# Side-chain substitutions in a minibinder against a deazaflavin-dependent oxidoreductase

The surface covered by this 94-residue minibinder included a strand near the target's N-terminus, a basic loop and a patch of aliphatic and aromatic side chains. The target was a nitroreductase family deazaflavin-dependent oxidoreductase from the Terrabacteria group.

Target sequence: MPTYRRLIIAWLFVPLHRLVFRLSGGRLLGRLEGHGILILVTRGRRSGKQRSSPLMYFRFDGSDDLIVVASNYGQDHHPAWYLNAAADPAVSVETAGARFSAEAHIARGPEREALFARVADANARFAGYRAATDREIPVVALRRVAP

Starting binder sequence: DEPKVVVFLVDVIITDENGNEVPSVKTVVGFIVDLGNDEDEEEQIDEALQTITLALQMVLGPKKFDPIKFMKNKKALKKFKKQYKKLKKQLKKQ

Co-folded model of the target and the binder:
């Protein structure tokens, strides 16, 4: 029973996800279920320290915005990355082949509903996350800021 | 106040297609812990769980791992929170 080898592989994924992602320029560990993974860098709203979160993102025709969803896997509370981005929308984004500054725009009302519907059409898991909570799940558009 | 990589032993309860629990797979998960005077400890724990859940999705795949069930399994989450707090205290004593 190769329990030790499975433990080593799992042990390496969480802290090494960001390291491998960054060192490979996003070529490794940059996709899940056919969708891109980005690293979102926010400023901690109480500490001022940088925080990094690997997030699935979505890209839709007609926009360069990268869409991330604060689903928190259907939990009843907002993830910290969303609270940080809402408090300080000046964020950084790392994708495959790119690192750039972005502004986090929180979609509201009909815009939020339309974007969420597109996300759920692209990945049915997000319909499940919405069904698991009464919390209105935020949708955030990451808009690249010119240098 | 500098980030440290910490190692957790996490019990993962795997469910089959009928919702039955099967023998769990033990895994070791490393995570970066900020020991400084930062955000609420509960938020730090939830962020760690989100990152672990993403990693488990990648390692175990959709048939063996359901992130909604994992994040709603109060027994497993309570055990993880207890381990996290214990390790954080031990690191602060150094």
């Amino acid at each position: 029973m190769p329990t030790y080898r499975r433990l080593i592989i799992a042990w390496l994924f969480v802290p090494l996800h960001r390291l491998v992602f960054r060192l490979s320029g996003g070529r490794l560990l940059g996709r899940l279920e056919g969708h891109g993974i980005l690293i979102l860098v926010t400023r901690g709203r109480r500490s001022g320290k940088q925080r990094s979160s690997p997030l699935m993102y979505f890209r839709f025709d007609g926009s360069d915005d990268l869409i991330v969803v604060a689903s928190n896997y259907g939990q009843d509370h907002h993830p910290a990355w969303y609270l940080n981005a809402a408090a300080d929308p000046a964020v950084s984004v790392e994708t495959a082949g790119a690192r750039f500054s972005a502004e986090a725009h929180i979609a509201r009302g009909p815009e939020r509903e339309a974007l969420f519907a597109r996300v759920a059409d692209a990945n049915a898991r997000f319909a499940g996350y919405r069904a698991a909570t009464d919390r209105e799940i935020p949708v955030v558009a990451l808009r690249r800021v010119a240098p | 106040d500098e980030p440290k990589v910490v190692v957790f032993l996490v019990d993962v309860i795997i469910t089959d297609e009928n919702g039955n629990e099967v023998p769990s797979v033990k895994t070791v998960v490393g995570f970066i812990v900020d020991l400084g005077n930062d955000e609420d400890e509960e938020e730090q724990i939830d962020e760690a769980l989100q990152t672990i859940t993403l990693a488990l999705q990648m390692v175990l795949g959709p048939k063996k791992f359901d992130p909604i069930k994992f994040m709603k399994n109060k027994k497993a989450l309570k055990k993880f929170k207890k381990q996290y707090k214990k390790l954080k205290k031990q690191l602060k004593k150094q």

At the start, the binder's second strand met target W11 through a backbone hydrogen bond. Acidic residues in a binder loop and the first helix paired with target R45, K49 and R51. That helix continued across target P54, L32 and Y73, while the second helix covered target Y73, Q75 and Y129.

All structures and outcomes here were computed, and none was tested experimentally. Each round made one or two substitutions in the working design, the best binder up to that point, and was judged against it.

## The helices and the loop before them

Round 1 tried I68M, which left predicted stability about the same. In the second helix, isoleucine had rested against target G128 and Y129. Methionine kept only Y129, and in the shifted pose binder K72 lost its hydrogen bond to the backbone of target A132.

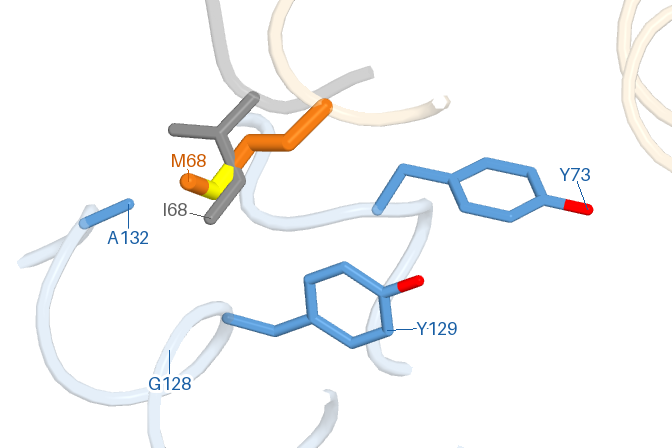
I68M beside target G128 and Y129, with the old side chain gray, the new one orange and target residues blue. Throughout, dashed lines are the polar contacts of just the one model drawn; the text follows the consensus of the predictions, so the two can differ.

V59M, in round 2, was also predicted to be neutral. This first-helix valine had no steady partner, and the longer methionine reached target I9 without evident benefit.

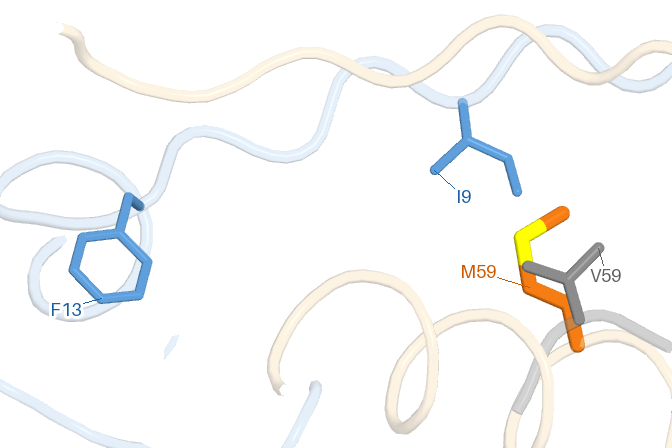
V59M with target I9 and F13.

Round 3 placed G36D in the loop and made little difference to the modelled complex's stability. A glancing contact with target K49 became a backbone hydrogen bond, but the binder shifted and its M71 lost one to target Q75.

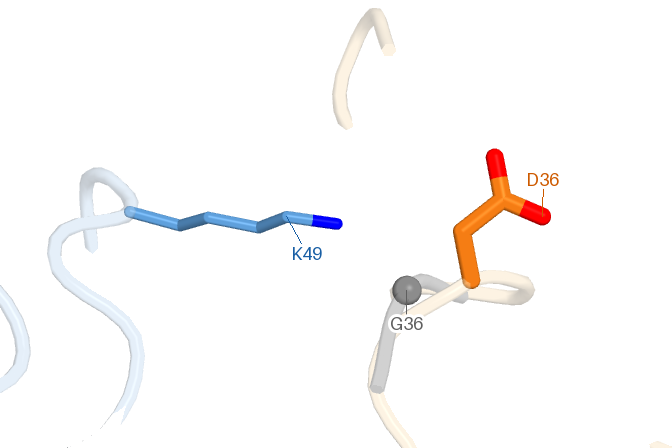
G36D near target K49, with the old binder laid onto the new pose.

In round 4, L54P and M58A together were predicted to destabilize the complex severely. Binder L54 had packed against target P54, and binder M58 against target L32, but the variant could not be placed reliably. Proline probably disrupted the first helix while alanine removed hydrophobic bulk, though their effects were not separated.

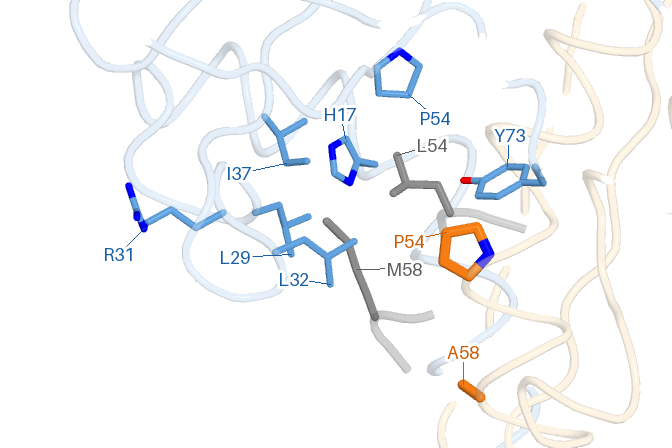
L54P and M58A laid onto the earlier pose, near target L32, P54 and Y73.

## The strands and the helical face

Round 5 combined V25M and P67A, with essentially no predicted effect. Binder position 25, in the second strand, found no steady partner with either residue. Despite a shift in pose, alanine preserved proline's contact with target Y73.

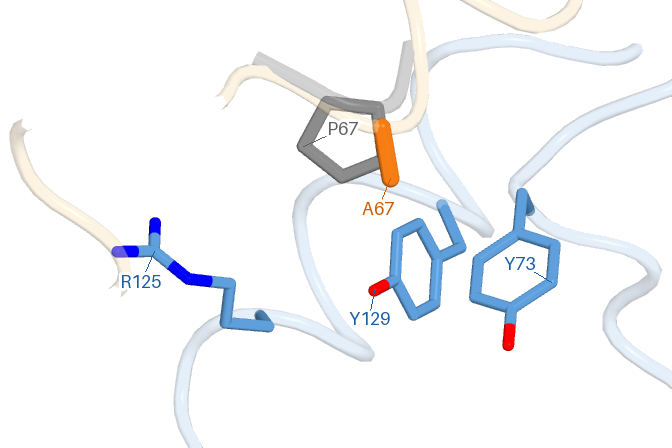
P67A with target Y73, R125 and Y129.

E47F and K72I, paired in round 6, were predicted to destabilize the complex. Binder E47 had formed a salt bridge with target R51, and binder K72 a hydrogen bond to the backbone of target A132. Neither hydrophobic side chain could supply such bonds, and no dependable pose emerged, so either could have been responsible.

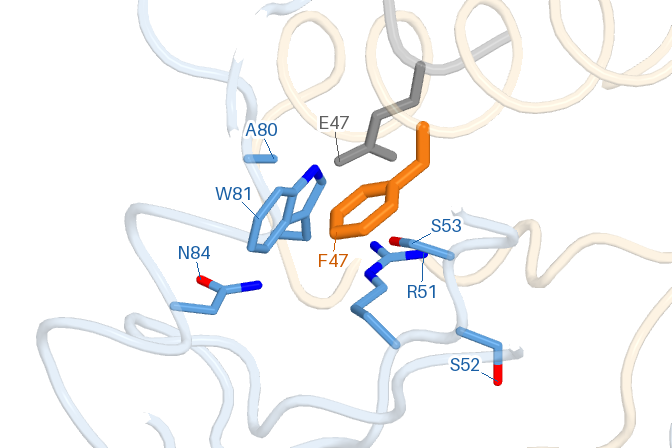
E47F with target R51, A80 and W81.

Computed stability held steady with V7H in round 7. Valine in the first strand had made no lasting contact, whereas histidine lay against target L16 in a shifted pose. Again, an added contact brought no clear gain.

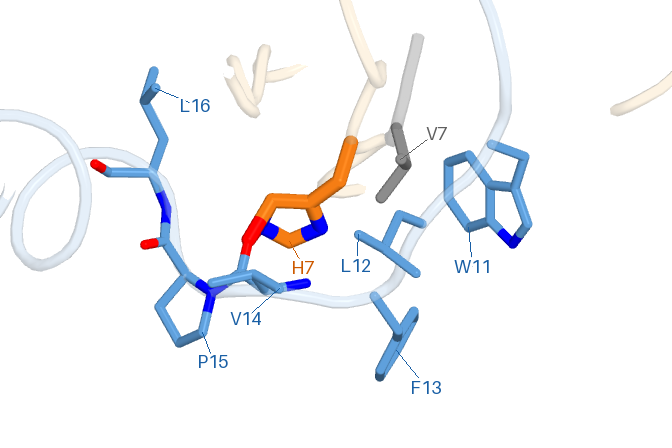
V7H near target P15 and L16, with the old binder laid onto the new pose.

Round 8 tested L54M, and the complex was predicted to be about as stable as before. Methionine retained target P54 and reached target I37 and L55. The pose moved, adding contacts elsewhere but breaking the salt bridge from binder D34 to target K49. A flexible hydrophobic chain seemed an adequate stand-in for leucine.

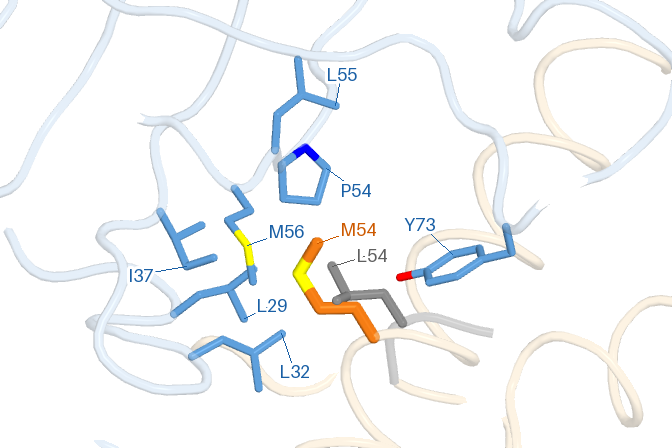
L54M with target I37, P54 and L55.

Round 9 joined D40Y with L54P and was predicted to destabilize the complex greatly. Binder D40 had only grazed target R46, while binder L54 had sat against target P54. The variant had no trustworthy pose. Suspicion fell on the helix-breaking proline, which was shared with round 4.

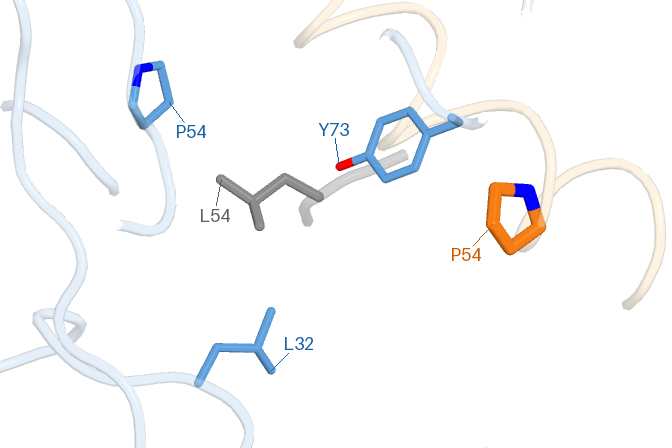
L54P laid onto the earlier pose, near target L32, P54 and Y73.

For V29M with P67M, in round 10, the prediction was a less stable complex. Binder V29 had lacked a steady partner, and binder P67 had leaned on target Y73. Either methionine might have caused crowding, but without a reliable pose the cause stayed open.

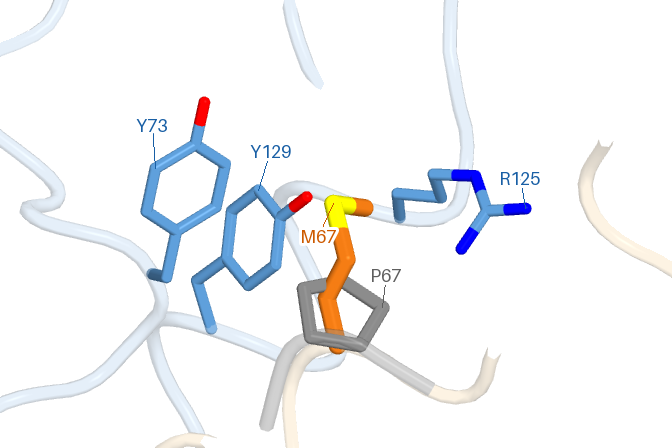
P67M with target Y73, R125 and Y129.

## The basic loop and the hydrophobic patch

Round 11 made D40Y alone, which was predicted to stabilize the complex and entered the working design. Where aspartate had only brushed target R46, tyrosine packed against it, plausibly because an aromatic ring offers arginine a broad surface. The pose shifted: binder D34 traded its salt bridge with target K49 for one with target R51, and binder D38 took over K49. This result also pointed to proline as the problem in round 9.

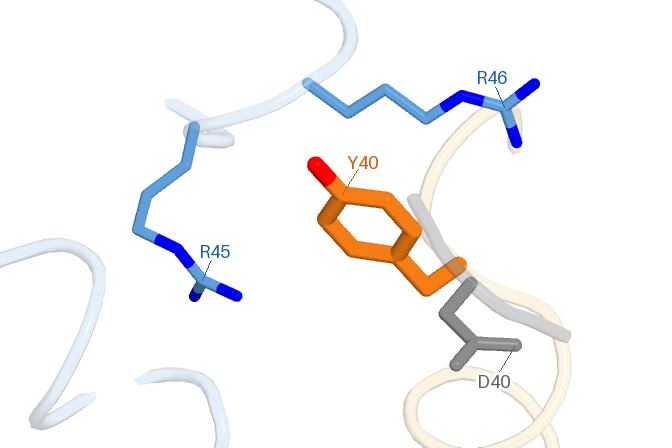
D40Y with target R45 and R46.

I14T and E39V followed in round 12 and scarcely changed predicted stability. Binder position 14 had no steady contact before or after. Valine at 39 kept packing against target R51 but gave up hydrogen bonds to target R45, R46 and S47. New packing elsewhere, including binder E47 against target A80, may have compensated.

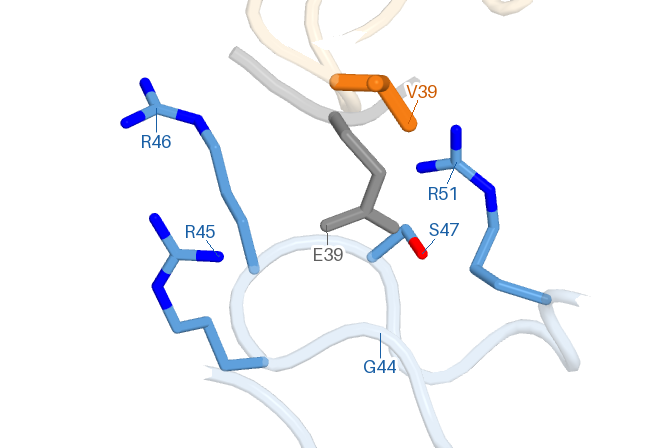
E39V with target R45, R46, S47 and R51.

Round 13, I68V, was predicted neither to stabilize nor to destabilize the complex. Like methionine earlier, valine kept target Y129 and lost target G128, suggesting that the glycine contact was dispensable.

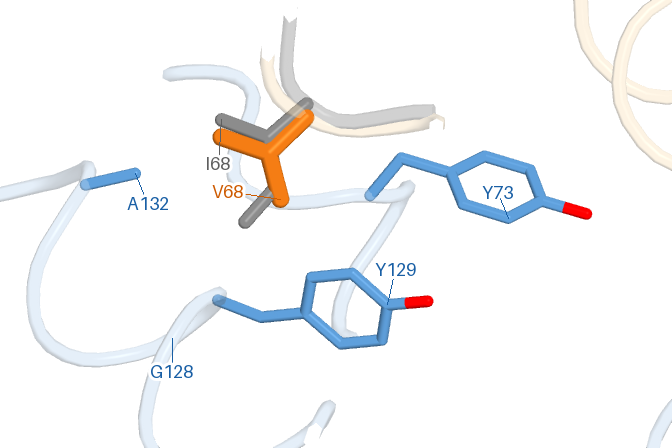
I68V with target G128 and Y129.

A large predicted destabilization came with L54V in round 14. Valine lost leucine's contact with target P54 and only skimmed target Y73. Being shorter and branched near the backbone, it probably could not span a gap that leucine and methionine both filled, and it is less suited to a helix.

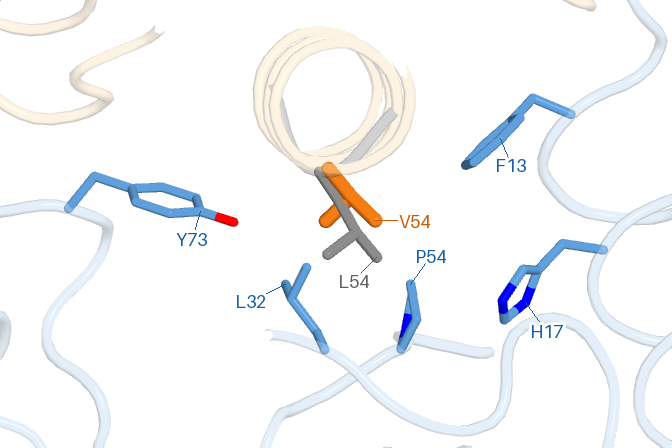
L54V with target L32, P54 and Y73.

## The second strand and the acidic face

Round 15 introduced G30D, which was predicted to destabilize the complex. In the working design, this glycine lightly touched target A10 and W11. Aspartate held no steady contact, and the shifted pose lost hydrogen bonds from binder E39 and Q50 to target R46 and N72, respectively. A charged side chain may have fitted poorly beside the hydrophobic target strand.

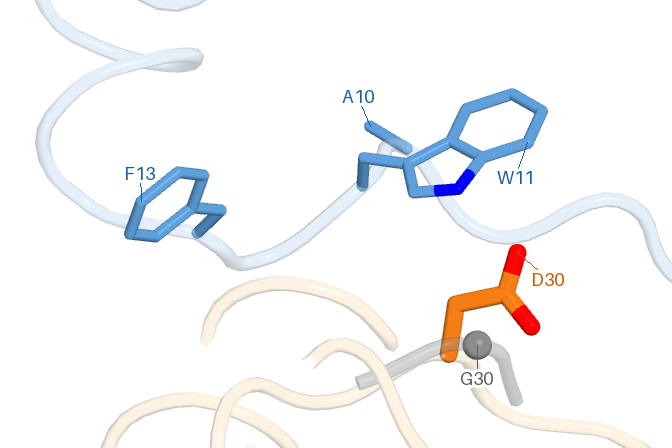
G30D with target A10, W11 and F13.

Together, E39D and Q50G lowered predicted stability in round 16. Aspartate bonded to target S47 and R51 but lost the backbone of target R45 and R46, while glycine gave up the hydrogen bond to target N72. Since position 39 had tolerated valine and glycine tends to loosen helices, Q50G was the likelier cause, although it was not tested alone.

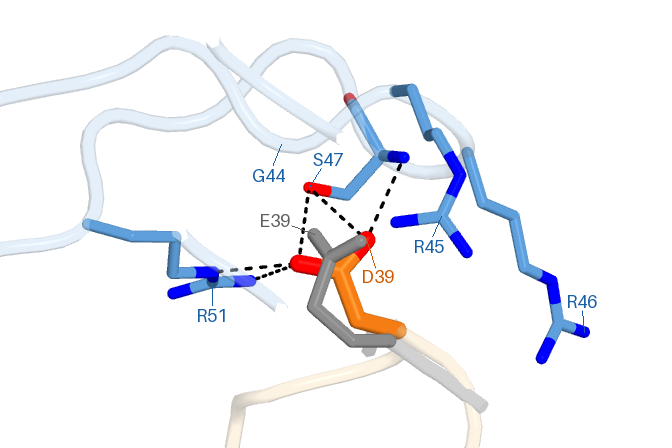
E39D with target R45, R46, S47 and R51.

In round 17, T27L with E43D was predicted to stabilize the complex, and both were carried forward. Leucine gave a previously unengaged strand position a hydrophobic partner in target I8. The shorter acid at 43 kept the salt bridge to target R45 and the packing against target A80. Nearby, binder Y40 gained contact with target R45, and binder E39 formed a salt bridge with target R51. Neither substitution could be credited separately.

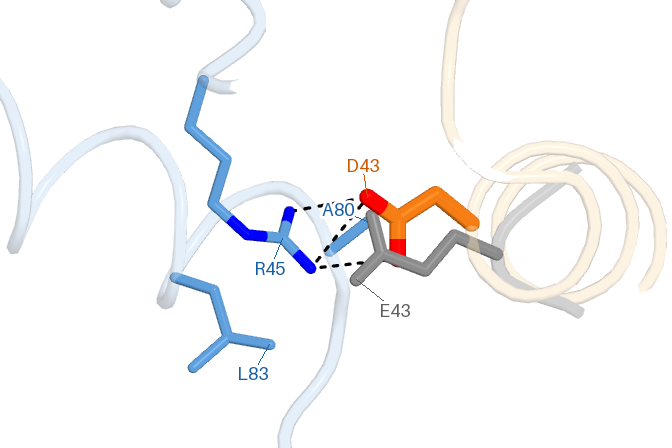
E43D with target R45, A80 and L83.

Round 18 restored aspartate with Y40D and was predicted to destabilize the complex, so tyrosine stayed. Its packing against target R45 and R46 gave way to aspartate contacts with target S47 and R51, while binder E39 lost its own interactions with those two. The neighbouring acids may have competed for partners.

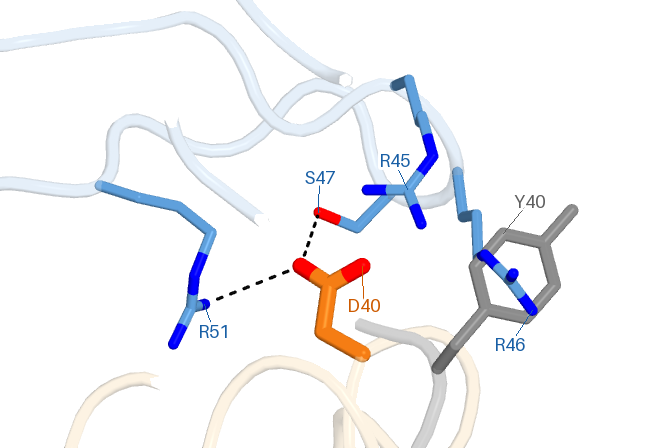
Y40D with target R45, R46, S47 and R51.

## The whole interface

The best design came from round 17 and carried T27L, D40Y and E43D. Its interface was modelled with confidence, and its complex was predicted to be far more stable than the starting one.

Final binder sequence: DEPKVVVFLVDVIITDENGNEVPSVKLVVGFIVDLGNDEYEEDQIDEALQTITLALQMVLGPKKFDPIKFMKNKKALKKFKKQYKKLKKQLKKQ

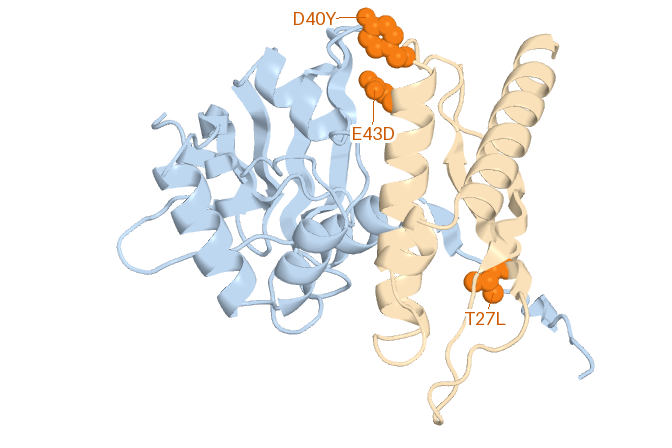
The final complex, with the target pale blue, the binder pale orange and the side chains that differ from the start as orange spheres.

The predictions favored leucine or methionine at binder position 54, long enough to reach target P54, with binder M58 covering target L29 and L32. At the basic loop, they favored tyrosine at 40 against target R45 and R46, alongside acids at 43 and 47 for target R45 and R51. Along the target strand, the preferred binder had glycine at 30, finally hydrogen-bonded to the backbone of target L12, and leucine at 27. It also kept polar Q50 and K72 for hydrogen bonding. Support for positions 27, 43, 47, 50, 58 and 72 came only from paired substitutions.

Binder position 68 accepted other hydrophobic residues that kept contact with target Y129. The predictions argued against proline or valine at 54 and aspartate at 30 or 40, and, less certainly, against methionines at 29 and 67 together or stripping the polar groups from 47, 50 and 72.